# Side-chain replacements in a minibinder against a *Pseudidiomarina planktonica* replication modulator

The starting design was a three-helix minibinder of 67 residues, set against the negative modulator of initiation of replication from *Pseudidiomarina planktonica*. All structures and binding effects described here were computed, not measured.

Target: MWHAYNVPIISEGSMSMSKRIEVDDDVYAHIAGHTQHIGESASDILRRLLNLPKGTAQPVLASAASQRRIFDVLNHADLAEQRSVVARFLHILAMLYRCHADDFSRVLQVRGRDRIYFAASENELAQAGNSTNPKQIPASPYWVITNNNTTRKKSMLTQVAKELGYSEADAEKIRDFL

Starting design: SKKEEELYNLFVSLFKIFKKQGKDYQFVHLIAMLAQATKDKDFKRANDQFSKFVYEFLAEDRKRRNQ

Predicted starting complex, target first:
Amino acid sequence: MWHAYNVPIISEGSMSMSKRIEVDDDVYAHIAGHTQHIGESASDILRRLLNLPKGTAQPVLASAASQRRIFDVLNHADLAEQRSVVARFLHILAMLYRCHADDFSRVLQVRGRDRIYFAASENELAQAGNSTNPKQIPASPYWVITNNNTTRKKSMLTQVAKELGYSEADAEKIRDFL
Amino acid sequence: SKKEEELYNLFVSLFKIFKKQGKDYQFVHLIAMLAQATKDKDFKRANDQFSKFVYEFLAEDRKRRNQ
Repeated sequence: MWHAYNVPIISEGSMSMSKRIEVDDDVYAHIAGHTQHIGESASDILRRLLNLPKGTAQPVLASAASQRRIFDVLNHADLAEQRSVVARFLHILAMLYRCHADDFSRVLQVRGRDRIYFAASENELAQAGNSTNPKQIPASPYWVITNNNTTRKKSMLTQVAKELGYSEADAEKIRDFL
Repeated sequence: SKKEEELYNLFVSLFKIFKKQGKDYQFVHLIAMLAQATKDKDFKRANDQFSKFVYEFLAEDRKRRNQ
């Protein structure tokens, strides 16, 4: 039942693969809210969400319309409370996720020559290499390898920041939080 | 399973649609969130396969942009 933003195309037969769909920001936010519902199947969630009414103009969410930057949310005292380099690394990534959740999947492009660093699936990351020690980025569906040295972690932070749209100068500041 | 395969094919098809709209990253995020929240093992396994597809797709796309 995909009727929002239908494109007039050939709708029958295999050539008409499907109607195009677009997801309004309010539908996307609604989906994210529904991922907090325990006990229902993902298929049921998707089916329900795909039948949602056409998104009306969102209530004025002026604060939600701006993208926060990690510098607005990272507290140096909280960072200092992290007991290990791994804990600090995960905390910085979690703050980046908090600011950039909608397109955080961009960090999947941050990888080494022979191994992936991030995944939206623990299983994919665990299968990607030896001794990866994957850890979940807190409050996110993403996982990251942590069995590497501090220099590599700093390089990963720089690359992540650049993928998320930070300048080279800001990416250097972000890596220095580790 | 047949359900897992059907979900995987759906995710790939929708990904390509959202990619044309510049919303592929948001779609990947949506599926990842749903896969984490669900108890449906077929959905989780479909997400595992979809994650691999996304990696391969992004790697090829990056090569075209950088080469």

Binder helix 2 lay against the target around A101–R106 and P141, while helix 3 met the L108–N123 stretch and E163. Other binder residues, including L14, F18, L34 and T38, reached the target's N-terminal region between I21 and L46.

## L34->S/D48->L/R65->Y

This variant scored far below the starting design. Binder L34 had rested on target I45 and L46, D48 had hydrogen-bonded to target S121 and N123, and R65 to target Q109. The variant could not be placed reliably. Lost hydrophobic packing and lost polar bonds were both plausible causes, but could not be separated.

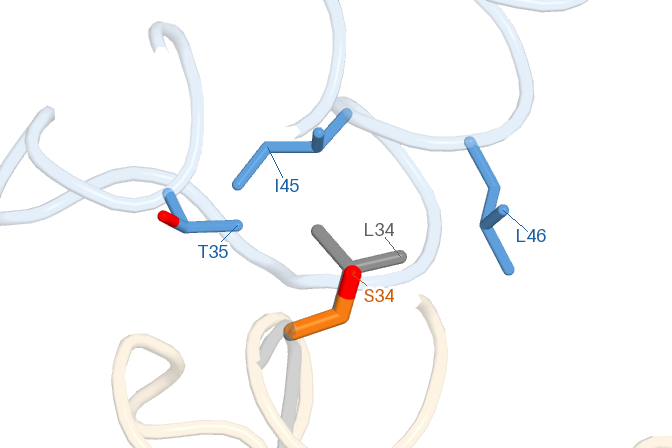
L34->S overlaid on the earlier pose near target T35, I45 and L46, with the old side chain gray, the new one orange and target residues blue. In every panel, a dashed line is a polar contact in that particular model; the discussion ignores those that don't recur across predictions.

## L14->I/A32->G

The pair scored far below the starting design. Binder L14 in helix 1 had touched target I21, and A32 in helix 2 had touched target P141. No dependable pose emerged. Glycine may have removed a close contact and loosened the helix, although isoleucine could also have contributed.

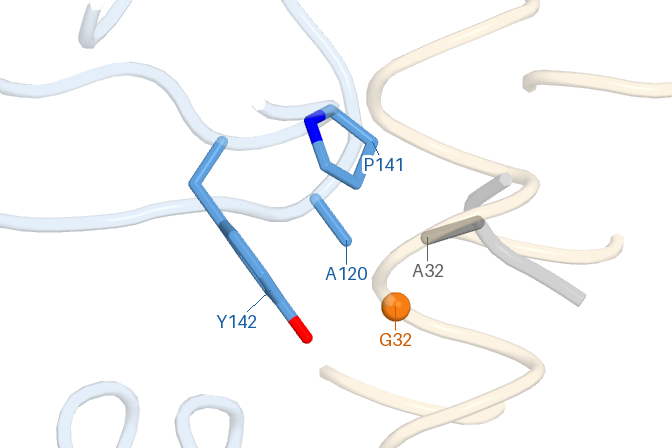
A32->G overlaid on the earlier pose, with target A120, P141 and Y142.

## Y55->H

Made alone, Y55->H scored far below the starting design. The helix 3 tyrosine had lain against target L108, I116 and A119 and hydrogen-bonded to the F118 backbone. The new contacts were uncertain, but the smaller, more polar ring may have anchored this version of the binder too weakly.

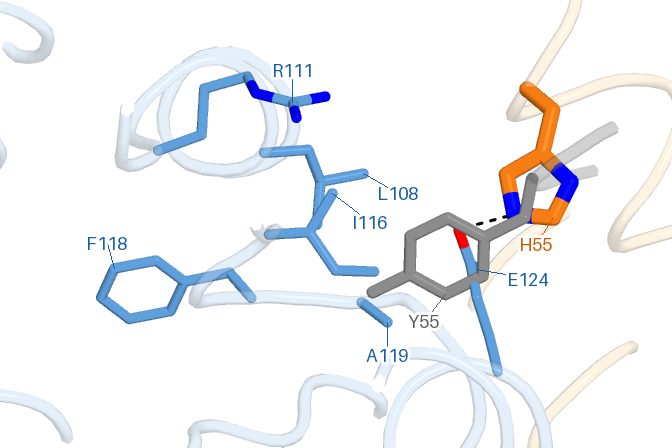
Y55->H among target L108, R111, I116, F118, A119 and E124.

## T38->D

Aspartate at this binder loop position scored far below the original threonine. T38 had packed against target A42 and hydrogen-bonded to its backbone. With the variant's placement unresolved, one possible explanation was that aspartate, lacking both a methyl group and a hydroxyl donor, suited that contact poorly.

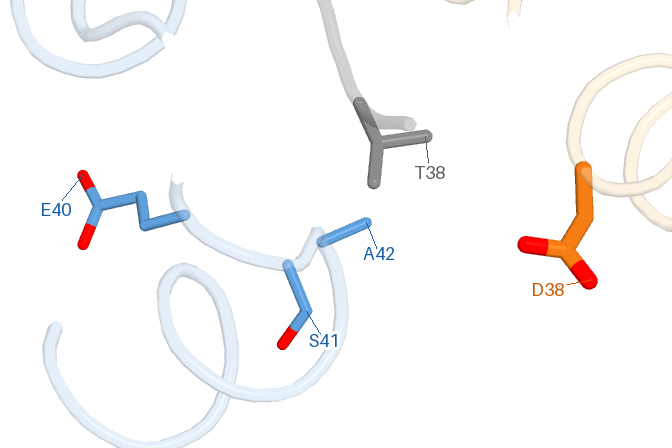
T38->D overlaid on the earlier pose, beside target E40, S41 and A42.

## L10->I/Q26->T

These replacements also scored far below the starting design. Binder L10 had made no consistent target contact, whereas Q26 had leaned on target D102. The variant had no trustworthy pose. Both new side chains are β-branched and less suited to helices, which may have unsettled the binder.

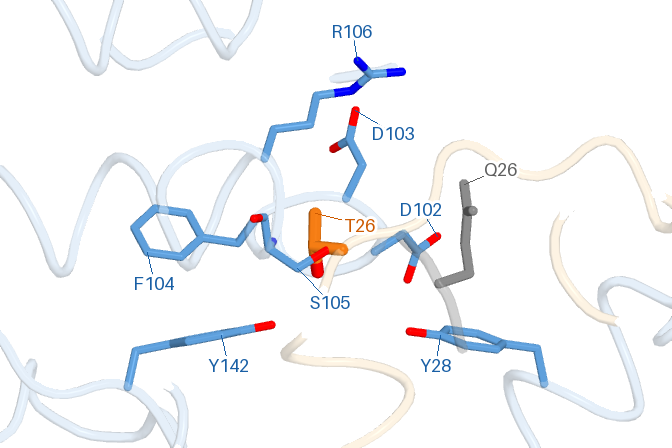
Q26->T overlaid on the earlier pose, near target Y28, D102–R106 and Y142.

## H29->W

The tryptophan variant scored far below the starting design. Binder H29 in helix 2 had nestled among target Y28, Y97, A101 and P141, hydrogen-bonding to Y142 and the A101 backbone. No reliable arrangement was found for tryptophan, which was probably too bulky and could not reproduce the bonding of histidine's two ring nitrogens.

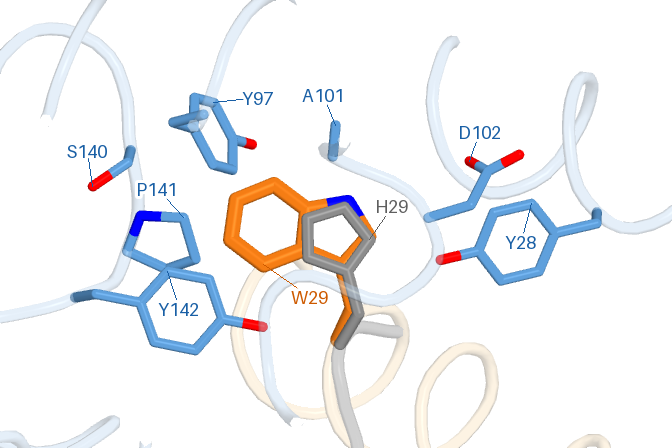
H29->W overlaid on the earlier pose, with target residues including Y97, A101, P141 and Y142.

## Y25->K/Y55->V/R62->T

Together, these scored far below the starting design. Binder Y25 had covered target D103, S105 and R106 and bonded to Q109, Y55 had occupied the target's L108/I116 patch, and R62 had formed a salt bridge with target E163. The new pose was uncertain. Removing two rings and a charge pair presumably cost too much, though no single replacement could be blamed.

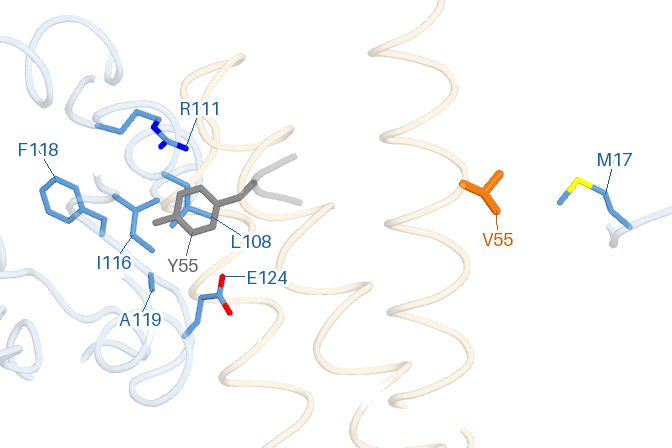
Y55->V overlaid on the earlier pose, with target residues including L108, I116, F118 and A119.

## Q21->Y/V28->L/Q36->F

This combination scored far below the starting design, which remained the best design so far. Binder Q21, V28 and Q36 had touched target E22, S105 and P141, respectively. The larger side chains may have crowded the interface, but no dependable pose was available to show where.

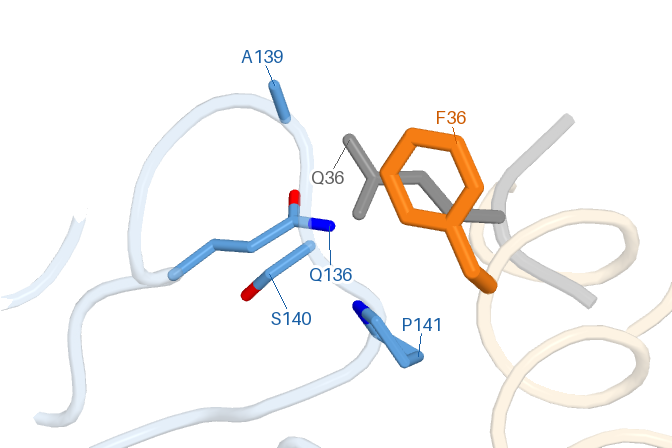
Q36->F near target Q136, A139, S140 and P141.

## Y25->F/A37->R

This variant scored above the starting design, and both helix 2 replacements were carried forward. Binder F25 kept the tyrosine's packing and its backbone hydrogen bond to target S105. Without the hydroxyl, it rested against target Q109 instead of bonding to it. Binder position 37 made no persistent contact before or after.

The pose shifted, bringing binder F18 onto target L52 and breaking the bond between binder R65 and target Q109. The hydroxyl appeared dispensable, but the gain could not be assigned to either replacement.

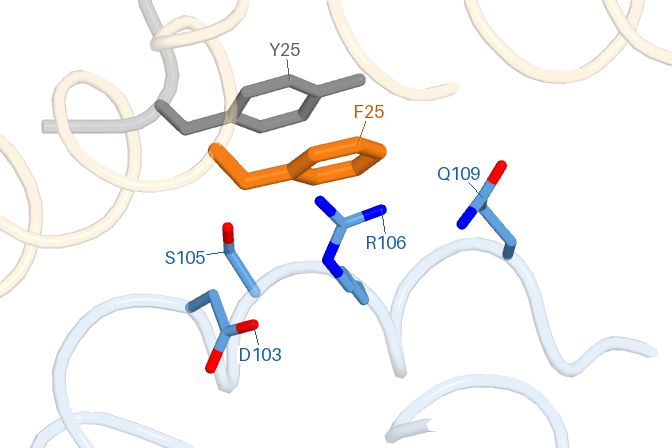
Y25->F against target D103, S105, R106 and Q109.

## N9->K/N47->H/L58->Y

The triple replacement scored above the best design so far and took its place. Binder position 9 still had no regular target partner. In helix 3, H47 packed against target A120 where asparagine had bonded to the backbone, and Y58 lay on target Q109 as leucine had.

The unchanged binder Y55 left target L108 and its bonds to the F118 and A119 backbones, instead packing against and hydrogen-bonding to target R111. The new rings may have offered broader packing surfaces, although their separate effects were unknown.

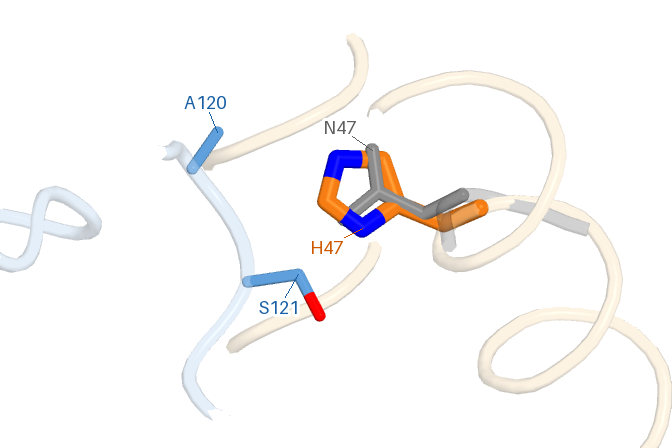
N47->H beside target A120 and S121.

## Y55->H

In this background, Y55->H scored above the best design so far and was retained. Tyrosine had engaged target R111 and I116. Histidine settled against target L108, I116 and A119, restored the F118 backbone bond and added a hydrogen bond to E124. Binder H47 also gained contact with target S121.

The compact ring seemed to suit a hydrophobic patch edged with polar partners. Because the same replacement had scored far below the starting design, its benefit evidently depended on some of the intervening changes, perhaps through how they seated helix 3.

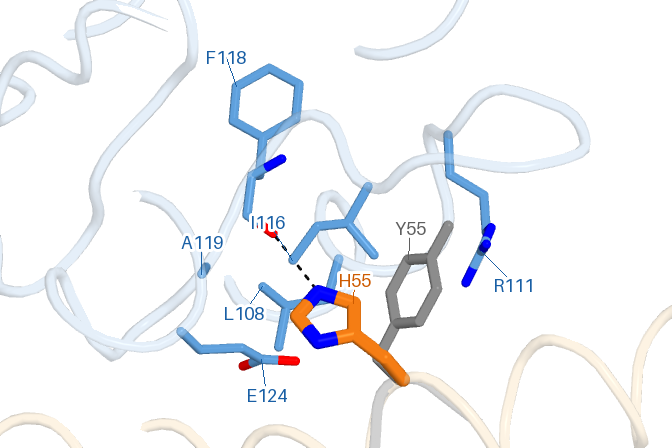
Y55->H with the old binder overlaid on the new pose, among target L108, R111, I116, F118, A119 and E124.

## Q36->E

Glutamate scored about level with the best design so far and was not adopted. Binder Q36 in helix 2 had touched target P141 and, by this stage, hydrogen-bonded to the S140 backbone. In a shifted pose, E36 kept the proline contact and bonded to target Q136, apparently an even exchange.

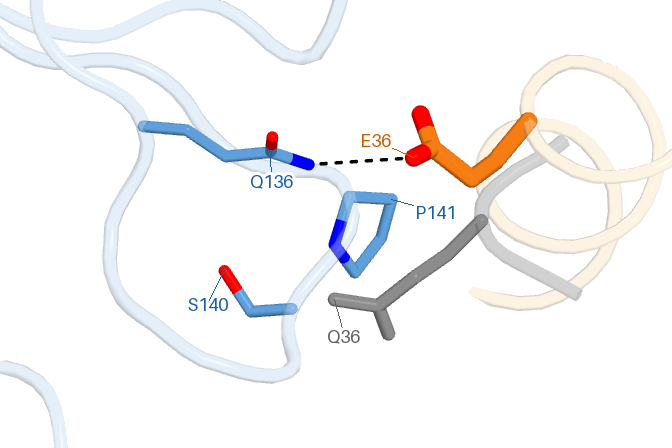
Q36->E near target Q136, S140 and P141.

## L14->A/F25->Y/A32->P

This set scored far below the best design so far. Binder position 14 now lacked a lasting target contact with either side chain. As the pose moved, Y25 regained its bond to target Q109, and P32 touched target A120 as well as P141. These added contacts did not explain the drop. Proline, which lacks a backbone amide hydrogen, may have distorted helix 2, but it was not tested alone.

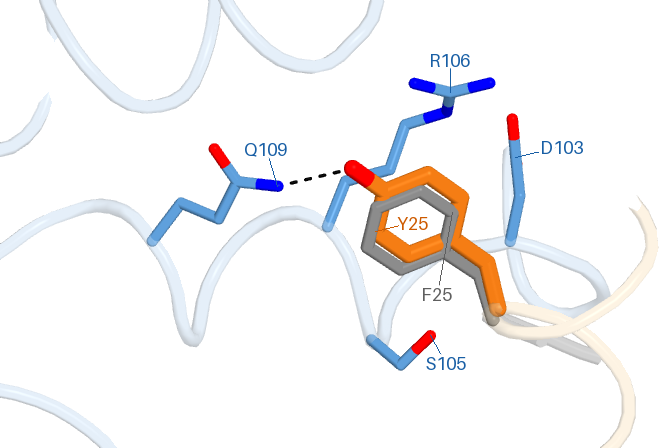
F25->Y with the old binder overlaid on the new pose, against target D103, S105, R106 and Q109.

## Q36->N

With asparagine, the variant scored about the same as the best design so far, so glutamine stayed. The shorter side chain still touched target P141 but lost the S140 backbone bond, suggesting that this bond contributed little.

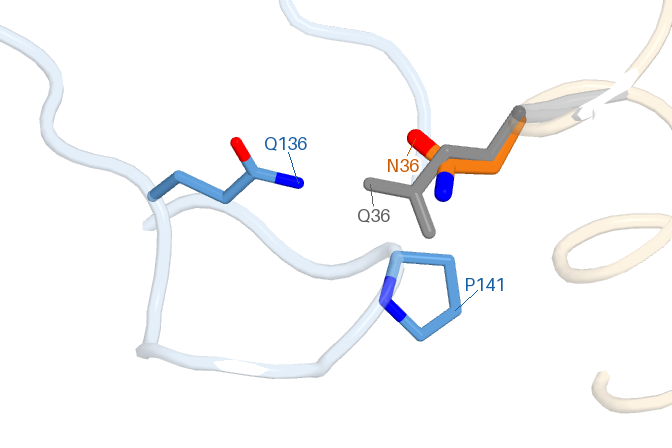
Q36->N with the old binder overlaid on the new pose, near target Q136 and P141.

## Q36->M

Methionine scored roughly on a par with the best design so far and was not kept. It packed against target S140 and P141 without glutamine's hydrogen bond. The pose shifted, and binder R62 traded its salt bridge with target E163 for a bond to the Q109 backbone, at no apparent net cost.

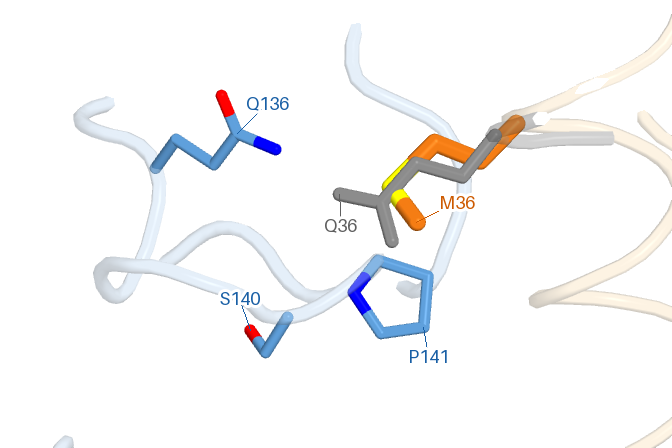
Q36->M beside target Q136, S140 and P141.

## N9->K/Y25->F/A37->R/N47->H/Y55->H/L58->Y

The best design overall carried these six replacements and scored far above the starting design.

Final sequence: SKKEEELYKLFVSLFKIFKKQGKDFQFVHLIAMLAQRTKDKDFKRAHDQFSKFVHEFYAEDRKRRNQ

Its confidently predicted interface ran along helices 2 and 3, without the initial contacts to the target's N-terminal region.

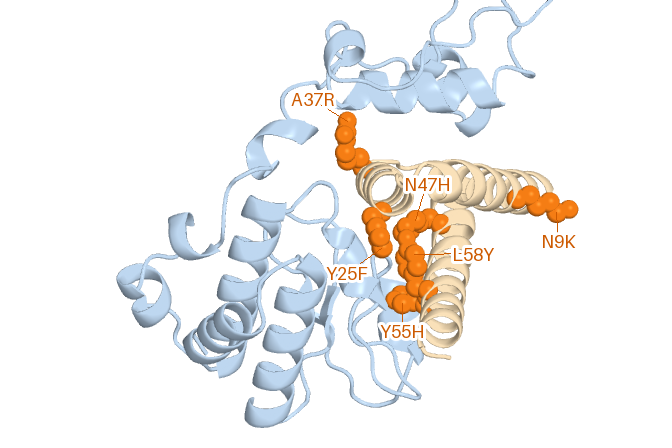
The final complex, with the target pale blue, the binder pale orange and side chains differing from the start as orange spheres.

On binder helix 2, the predictions favored phenylalanine at 25 against target D103, R106 and Q109, and histidine at 29 bonding to target A101 and Y142. Compact V28 and A32 fitted against target S105 and P141. Binder position 36 was permissive, accepting glutamine, glutamate, asparagine or methionine.

On helix 3, they favored histidine at 55, bridging the target's L108/I116 patch and E124, but only once the earlier replacements were present. Binder rings at 47 and 58 lay on target A120 and Q109. Polar binder residues D48, S51 and K52 met the target's S121–E124 stretch, and R62 paired with target E163.

The predictions argued against tryptophan at binder position 29 and, in the starting design, aspartate at 38. Less certainly, because these came in combinations, they disfavored glycine or proline at 32 and removal of the rings at 25 and 55.